A tyrosine on a loop sat in the midst of the binding site, its ring offering a surface for nonpolar side chains and its hydroxyl a partner for polar ones. It belonged to the target, a DNA-binding response regulator of the OmpR family from Mucilaginibacter. All structures and binding effects described here came from computation, not experiment.

Target sequence: MARNILIIEDDAEILRVLETVLTFHDFEVTGLDRTDDIIGAVKAYNPDLVLTDYMLPGLNGGRICQLIKGNEDTRHIPVILISAYHEQAIALVNFGYDAFVPKPFDINRLVKTINRFLN

Starting minibinder, 72 residues: MSEDMKTMSSILKEAGEILEEAEKKGKLTEEMKKIAERIVEIIILFDELNPEEKKKEIEELKKLLEELRKLQ

Two binder helices met the target. On helix 1, Leu12 lay against that tyrosine, the target's Tyr54, and against a second one, Tyr85. On helix 2, Ile43 also touched target Tyr54, Val40 and Ile44 met target Val93, and Glu48 formed a salt bridge with target Arg63. Each variant was compared with its parent, the best design up to that point.

The first variant combined L19F, E23R and L45A, and was predicted to weaken binding. In the parent, Leu19 had rested on the target's Gln88 and Ala89, Glu23 had grazed Gln88, and Leu45 had leaned on target Arg63. Crowding at position 19 or lost surface at 45 could have been responsible, but the variant had no reliable bound structure to check.

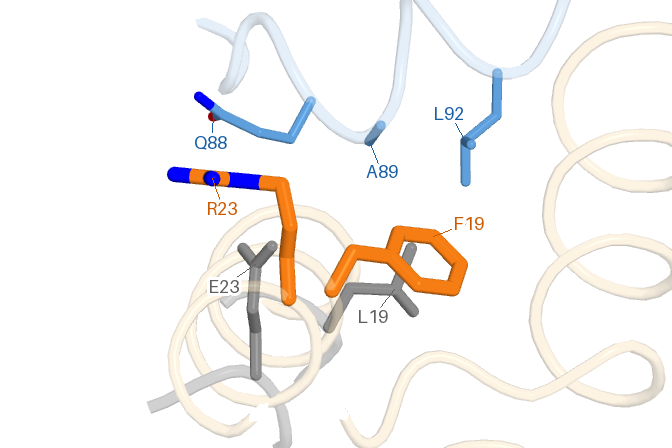
L19F and E23R beside target Gln88, Ala89 and Leu92, with old side chains in gray, new ones in orange and target residues in blue. In every panel, a dashed line is a polar contact in that particular model; the discussion ignores those that don't recur across predictions.

With M5G, E20D and V40L, predicted affinity decreased. Glycine removed the side chain that had covered the target's Met55, Leu56 and Pro57, aspartate shortened a hydrogen-bond partner of target His86, and leucine added bulk beside target Val93. The binder's placement became uncertain, and no single swap could be blamed.

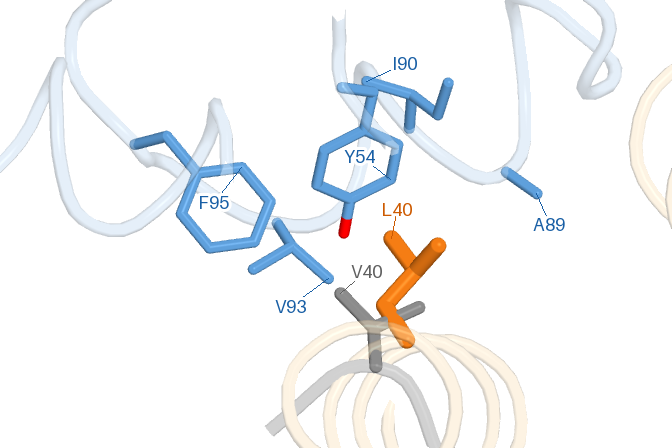
V40L among target Tyr54, Ala89, Ile90, Val93 and Phe95.

G16S, E17N and E20N together left predicted affinity about the same. The hydrogen bond to target His86 passed from binder position 20 to Asn17, while Ser16 and Asn20 lay against that histidine. Binder Asn20 and Glu23 made hydrogen bonds with target Gln88, but Ser9 and Leu19 lost some packing. Gains and losses apparently balanced, and the parent stayed.

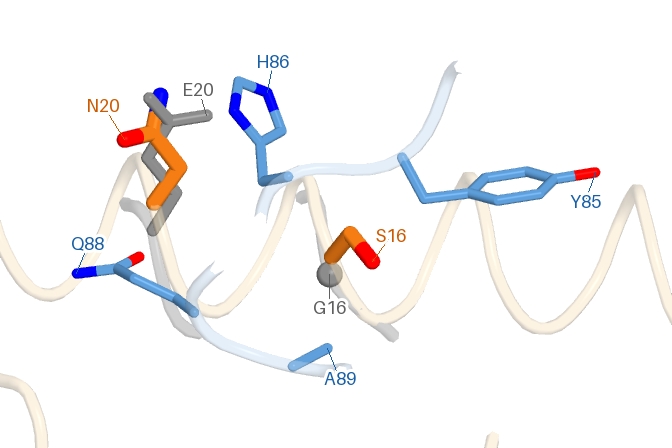
E20N and G16S near target Tyr85, His86, Gln88 and Ala89.

K13R made little difference to predicted binding. Arginine lay along the target's Tyr85 as lysine had, suggesting that either long, positively charged side chain could serve beside this ring. Binder Glu20 lost its packing with target Gln88, and the swap was not kept.

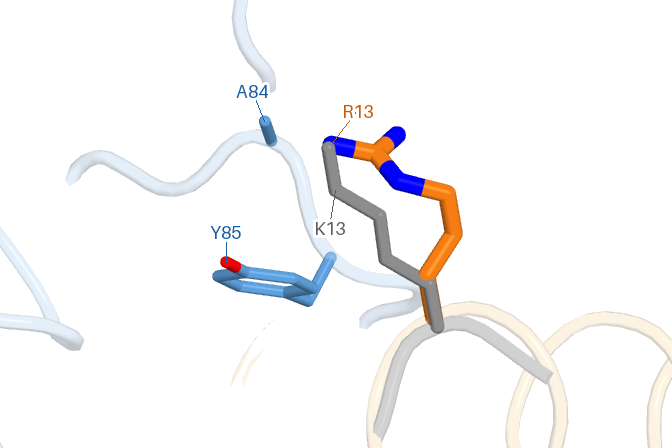
K13R beside target Ala84 and Tyr85.

The single swap M8F was expected to hurt. The binder's Met8 had only brushed target Met55, yet a ring in its place left no dependable model of the complex. So light a contact did not explain the result, though a rigid ring may have fitted less easily than flexible methionine.

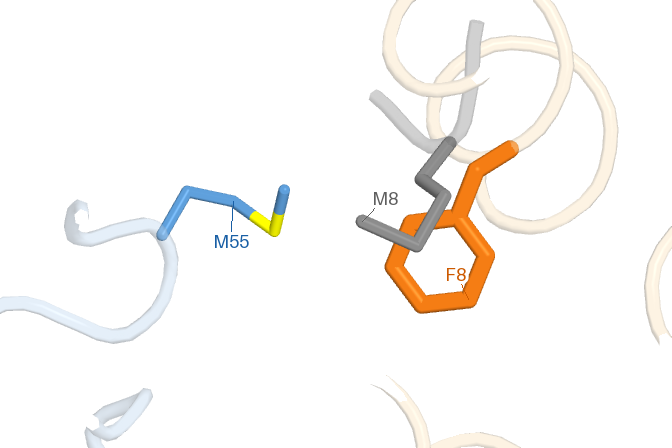
M8F next to target Met55.

L45F was predicted to be roughly neutral. Phenylalanine leaned on the target's Arg63, as leucine had, and binder Glu23 gained a hydrogen bond to target Gln88. Aromatic rings can pair favorably with arginine, but no advantage emerged here, and leucine remained.

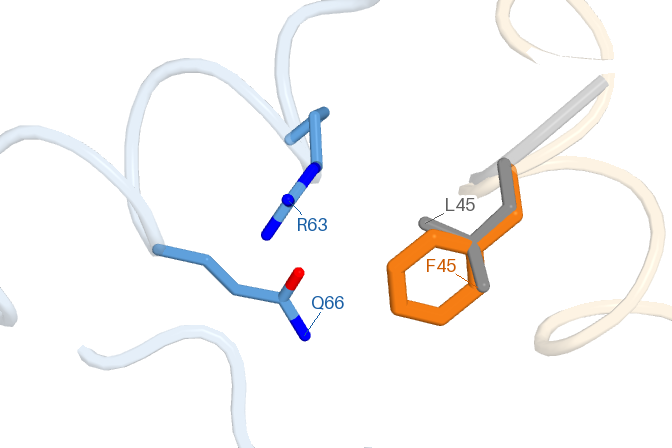
L45F with target Arg63 and Gln66.

A variant carrying E20R, E37D and E48H had lower predicted affinity. In the parent, Glu20 had hydrogen-bonded to target His86, Glu37 had skimmed target Leu92 and Val93, and Glu48 had paired with target Arg63. Histidine, usually uncharged, was a poor candidate to maintain that salt bridge, although three swaps and an unresolved binding mode left the cause open.

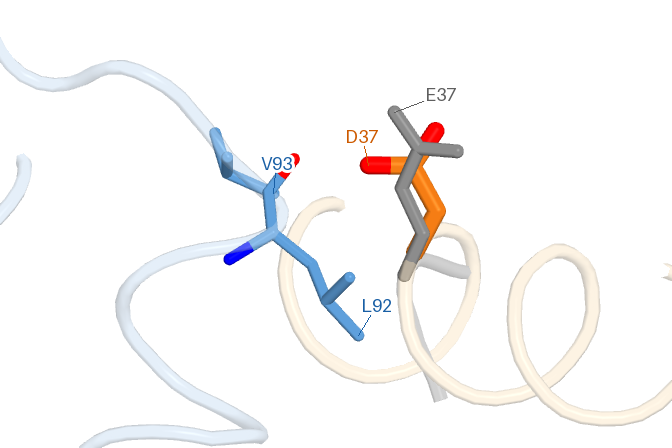
E37D near target Leu92 and Val93, with the variant laid onto the parent's pose.

Pairing K33L with I44Q was predicted to weaken binding. The binder's Lys33 had touched target Leu92, and its Ile44 had nestled among target Arg63, Val93 and Phe95. Glutamine's longer, amide-tipped side chain may have suited that partly nonpolar recess badly, but it was not tested alone, and the new contacts could not be trusted.

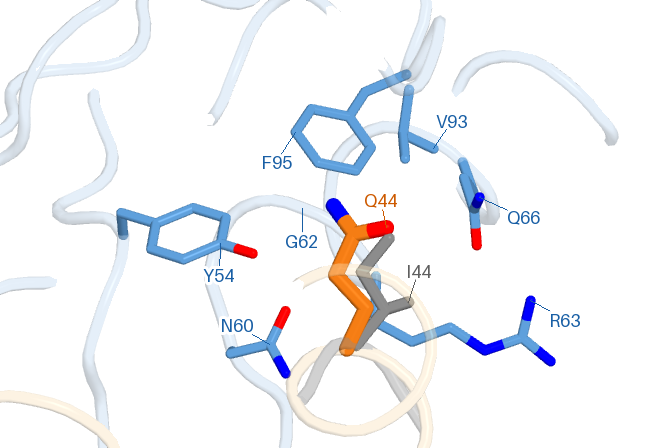
I44Q, overlaid on the parent's pose, among target Tyr54, Asn60, Arg63, Val93 and Phe95.

M5E alone decreased predicted affinity, and no convincing complex emerged. The binder's Met5 had spread across the target's Met55, Leu56 and Pro57, a nonpolar stretch of loop. A carboxylate there would probably have given up water without finding a compensating partner.

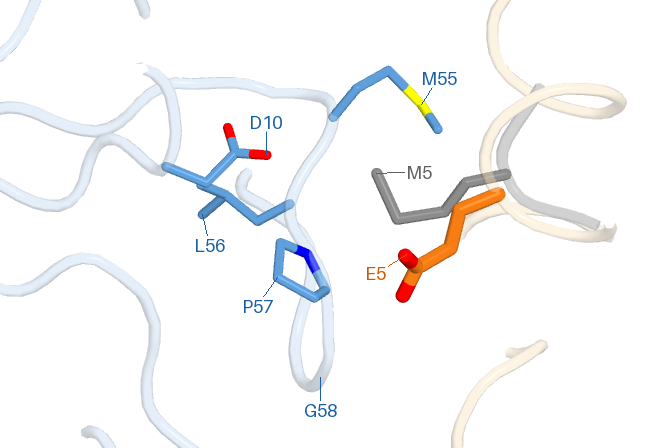
M5E beside target Asp10, Met55, Leu56, Pro57 and Gly58.

L12T was also expected to hurt. The binder's Leu12 had spanned the target's Tyr54 and Tyr85. Threonine, shorter, more polar and less favorable in a helix, probably could not do the same, although the variant could not be placed well enough to show this.

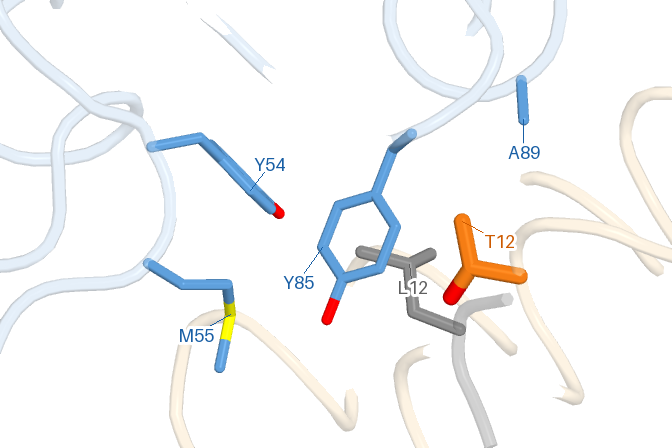
L12T with target Tyr54, Met55, Tyr85 and Ala89.

When M5G, L12F and K13A were combined, predicted affinity fell. The swaps trimmed the side chains facing the target's Met55 loop and Tyr85 while introducing a ring beside both target tyrosines. With so much altered and no clear binding mode, the variant said little about phenylalanine itself.

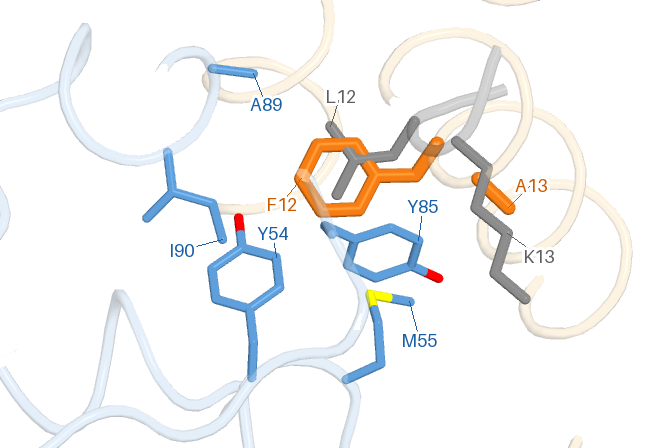
L12F and K13A near target Tyr54, Met55, Tyr85, Ala89 and Ile90.

L12A was predicted to weaken binding, again without a settled complex. Alanine is nonpolar and favors helices, so polarity and helix preference could not account for both this result and that of L12T. The simpler inference was that binder position 12 needed leucine's reach to contact the two target tyrosines.

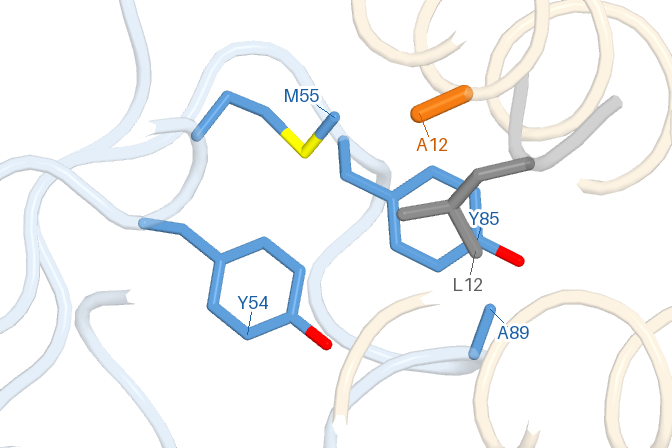
L12A facing target Tyr54, Met55, Tyr85 and Ala89.

L12V with I43R lowered predicted affinity. Both original side chains had touched the target's Tyr54, and binder Ile43 had also met target Met55. Valine shortened one while arginine brought charge to the other's largely nonpolar surroundings. Either could have mattered, and the resulting arrangement was too uncertain to read.

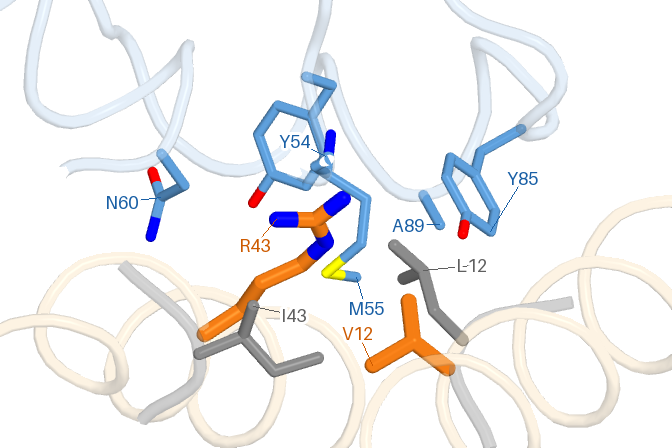
I43R and L12V, superimposed on the parent's pose, with target Tyr54, Met55, Asn60, Tyr85 and Ala89.

I44T was predicted to strengthen binding greatly. Threonine kept isoleucine's contacts with target Arg63 and Phe95 and the backbone hydrogen bond to target Asn60. It traded target Val93 for Gly62 and added a hydrogen bond to target Tyr54, while binder Leu19 slipped off target Gln88. Threonine branches like isoleucine but is smaller and carries a hydroxyl, so it probably satisfied the tyrosine while still fitting the recess. The earlier glutamine variant hinted that polarity alone was not enough. The I44T variant became the parent.

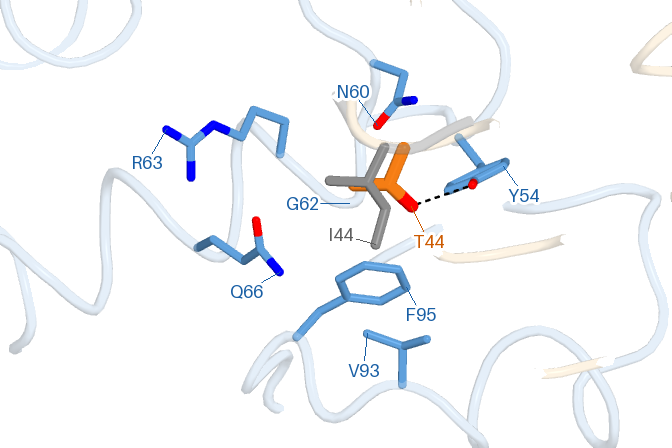
I44T among target Tyr54, Asn60, Gly62, Arg63, Val93 and Phe95.

On this parent, M8I, E20G and V40W decreased predicted affinity sharply. The binder's Val40 had sat among target Ala89, Val93 and Phe95, where tryptophan may have been too large. Glycine also removed the hydrogen bond to target His86 and could have loosened helix 1, and isoleucine altered a faint contact with target Met55. No credible complex was available to separate these effects.

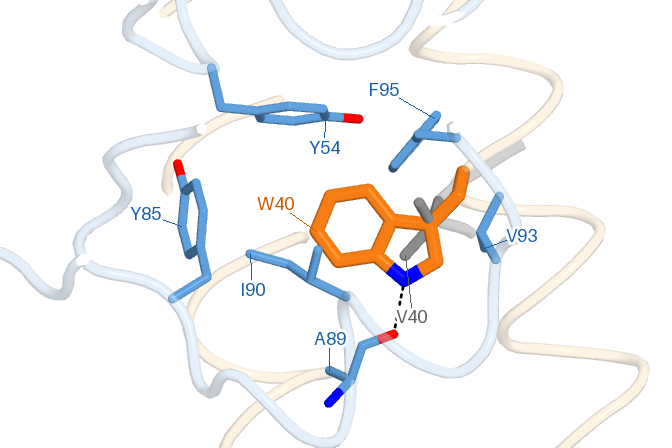
V40W among target Tyr54, Tyr85, Ala89, Ile90, Val93 and Phe95.

The combination of E37A, E41Y and D47Y was expected to help. The binder's Asp47 had sat close to the target's Asp36, like charge against like. Tyr47 instead hydrogen-bonded to target Arg34 and Asp36 and lay across Asp36, Gly58 and Leu59. Binder Ala37 and Tyr41 made only glancing contacts, and Glu48 reached target Leu59, while binder Ile43 and Thr44 lost their backbone hydrogen bonds to target Asn60. Replacing repulsion with hydrogen bonds and packing was the likeliest explanation, though D47Y was never isolated. All three swaps were carried forward.

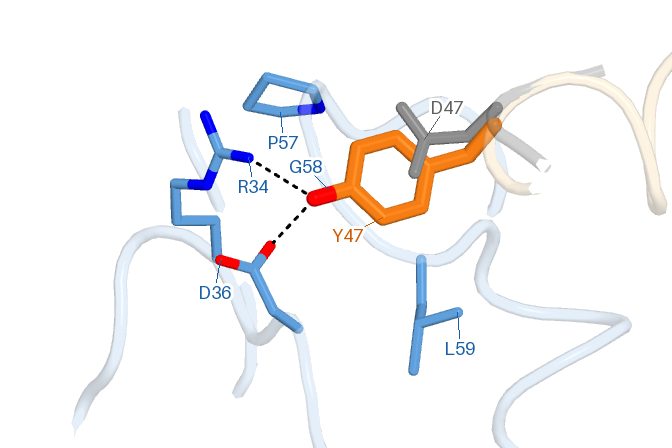
D47Y beside target Arg34, Asp36, Pro57, Gly58 and Leu59.

S9W was predicted to weaken binding. Serine had touched and hydrogen-bonded to the target's Tyr85, whereas tryptophan lay against target Met55. Binder Val40 gained target Ile90, but binder Leu12 lost target Tyr85 and binder Glu20 lost target His86. The large ring seemed to have shifted helix 1 away from that loop, at a cost extending beyond the swapped position.

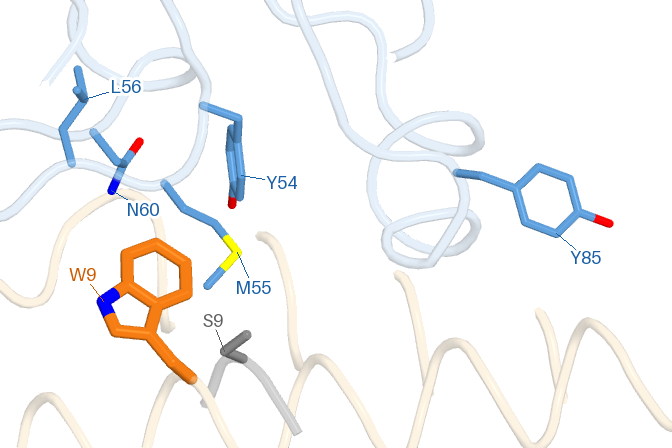
S9W with target Tyr54, Met55, Leu56, Asn60 and Tyr85.

With E20V and Y41E, predicted affinity increased. Binder Val20 gave up glutamate's hydrogen bond to target His86 but rested against both His86 and Gln88. The restored binder Glu41 settled against target Val93, which tyrosine had scarcely reached, and binder Glu23 lost its hydrogen bond to target Gln88. Closer packing may have outweighed hydrogen bonds that had to compete with water, though neither swap could be credited alone. This variant became the parent.

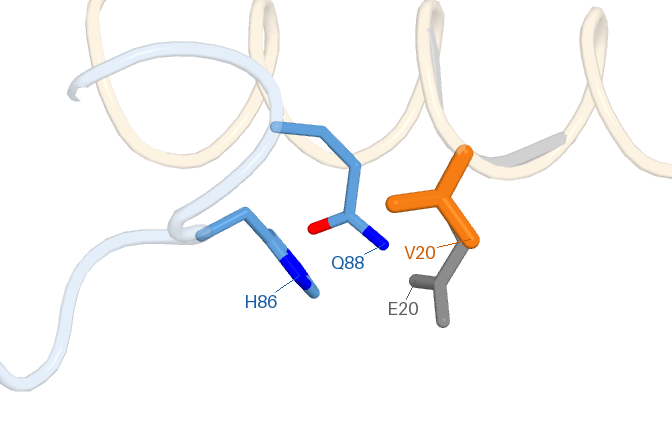
E20V beside target His86 and Gln88.

L45F together with E60R left predicted affinity essentially unchanged. Phenylalanine again took over leucine's contact with target Arg63, and binder position 60, on helix 3, made no lasting contact with the target as either residue. Neither swap was kept.

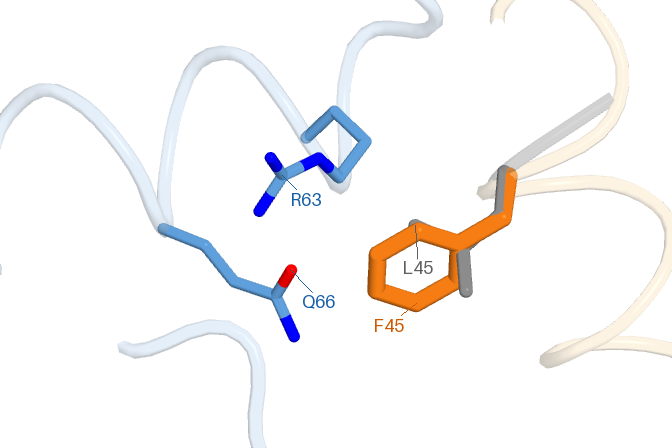
L45F near target Arg63 and Gln66.

The best design overall therefore carried E20V, E37A, I44T and D47Y, with position 41 back at its original glutamate. It was predicted to bind far better than the start, through a confidently modelled interface.

Final sequence: MSEDMKTMSSILKEAGEILVEAEKKGKLTEEMKKIAARIVEIITLFYELNPEEKKKEIEELKKLLEELRKLQ

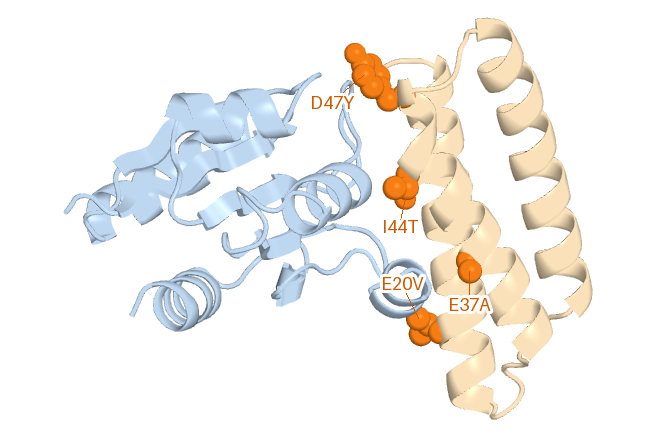
The final complex, with the target in pale blue, the binder in pale orange and the side chains that differ from the start as orange spheres.

On binder helix 1, the predictions favored nonpolar side chains with enough reach: Met5 over the target's Met55 loop, and Leu12 against target Tyr54 and Tyr85. They preferred a small hydrogen-bonding residue at position 9, accepted lysine or arginine at 13, and accommodated valine at 20. On helix 2, the clearest preference was for threonine at 44, offering a hydroxyl to target Tyr54, with nonpolar Val40 and Ile43 retained nearby. The favored design also presented Tyr47 to the target's Arg34 and Asp36 and kept Glu48 paired with target Arg63, while binder position 45 took leucine or phenylalanine equally well.

The predictions argued against a negative charge at binder position 5, a shorter side chain at 12, and bulky rings at 8 or 9. Less certainly, because those swaps came in groups, they disfavored extra bulk at 40, arginine at 43, glutamine at 44, loss of the acid at 48, and an acid at 47 facing the target's Asp36.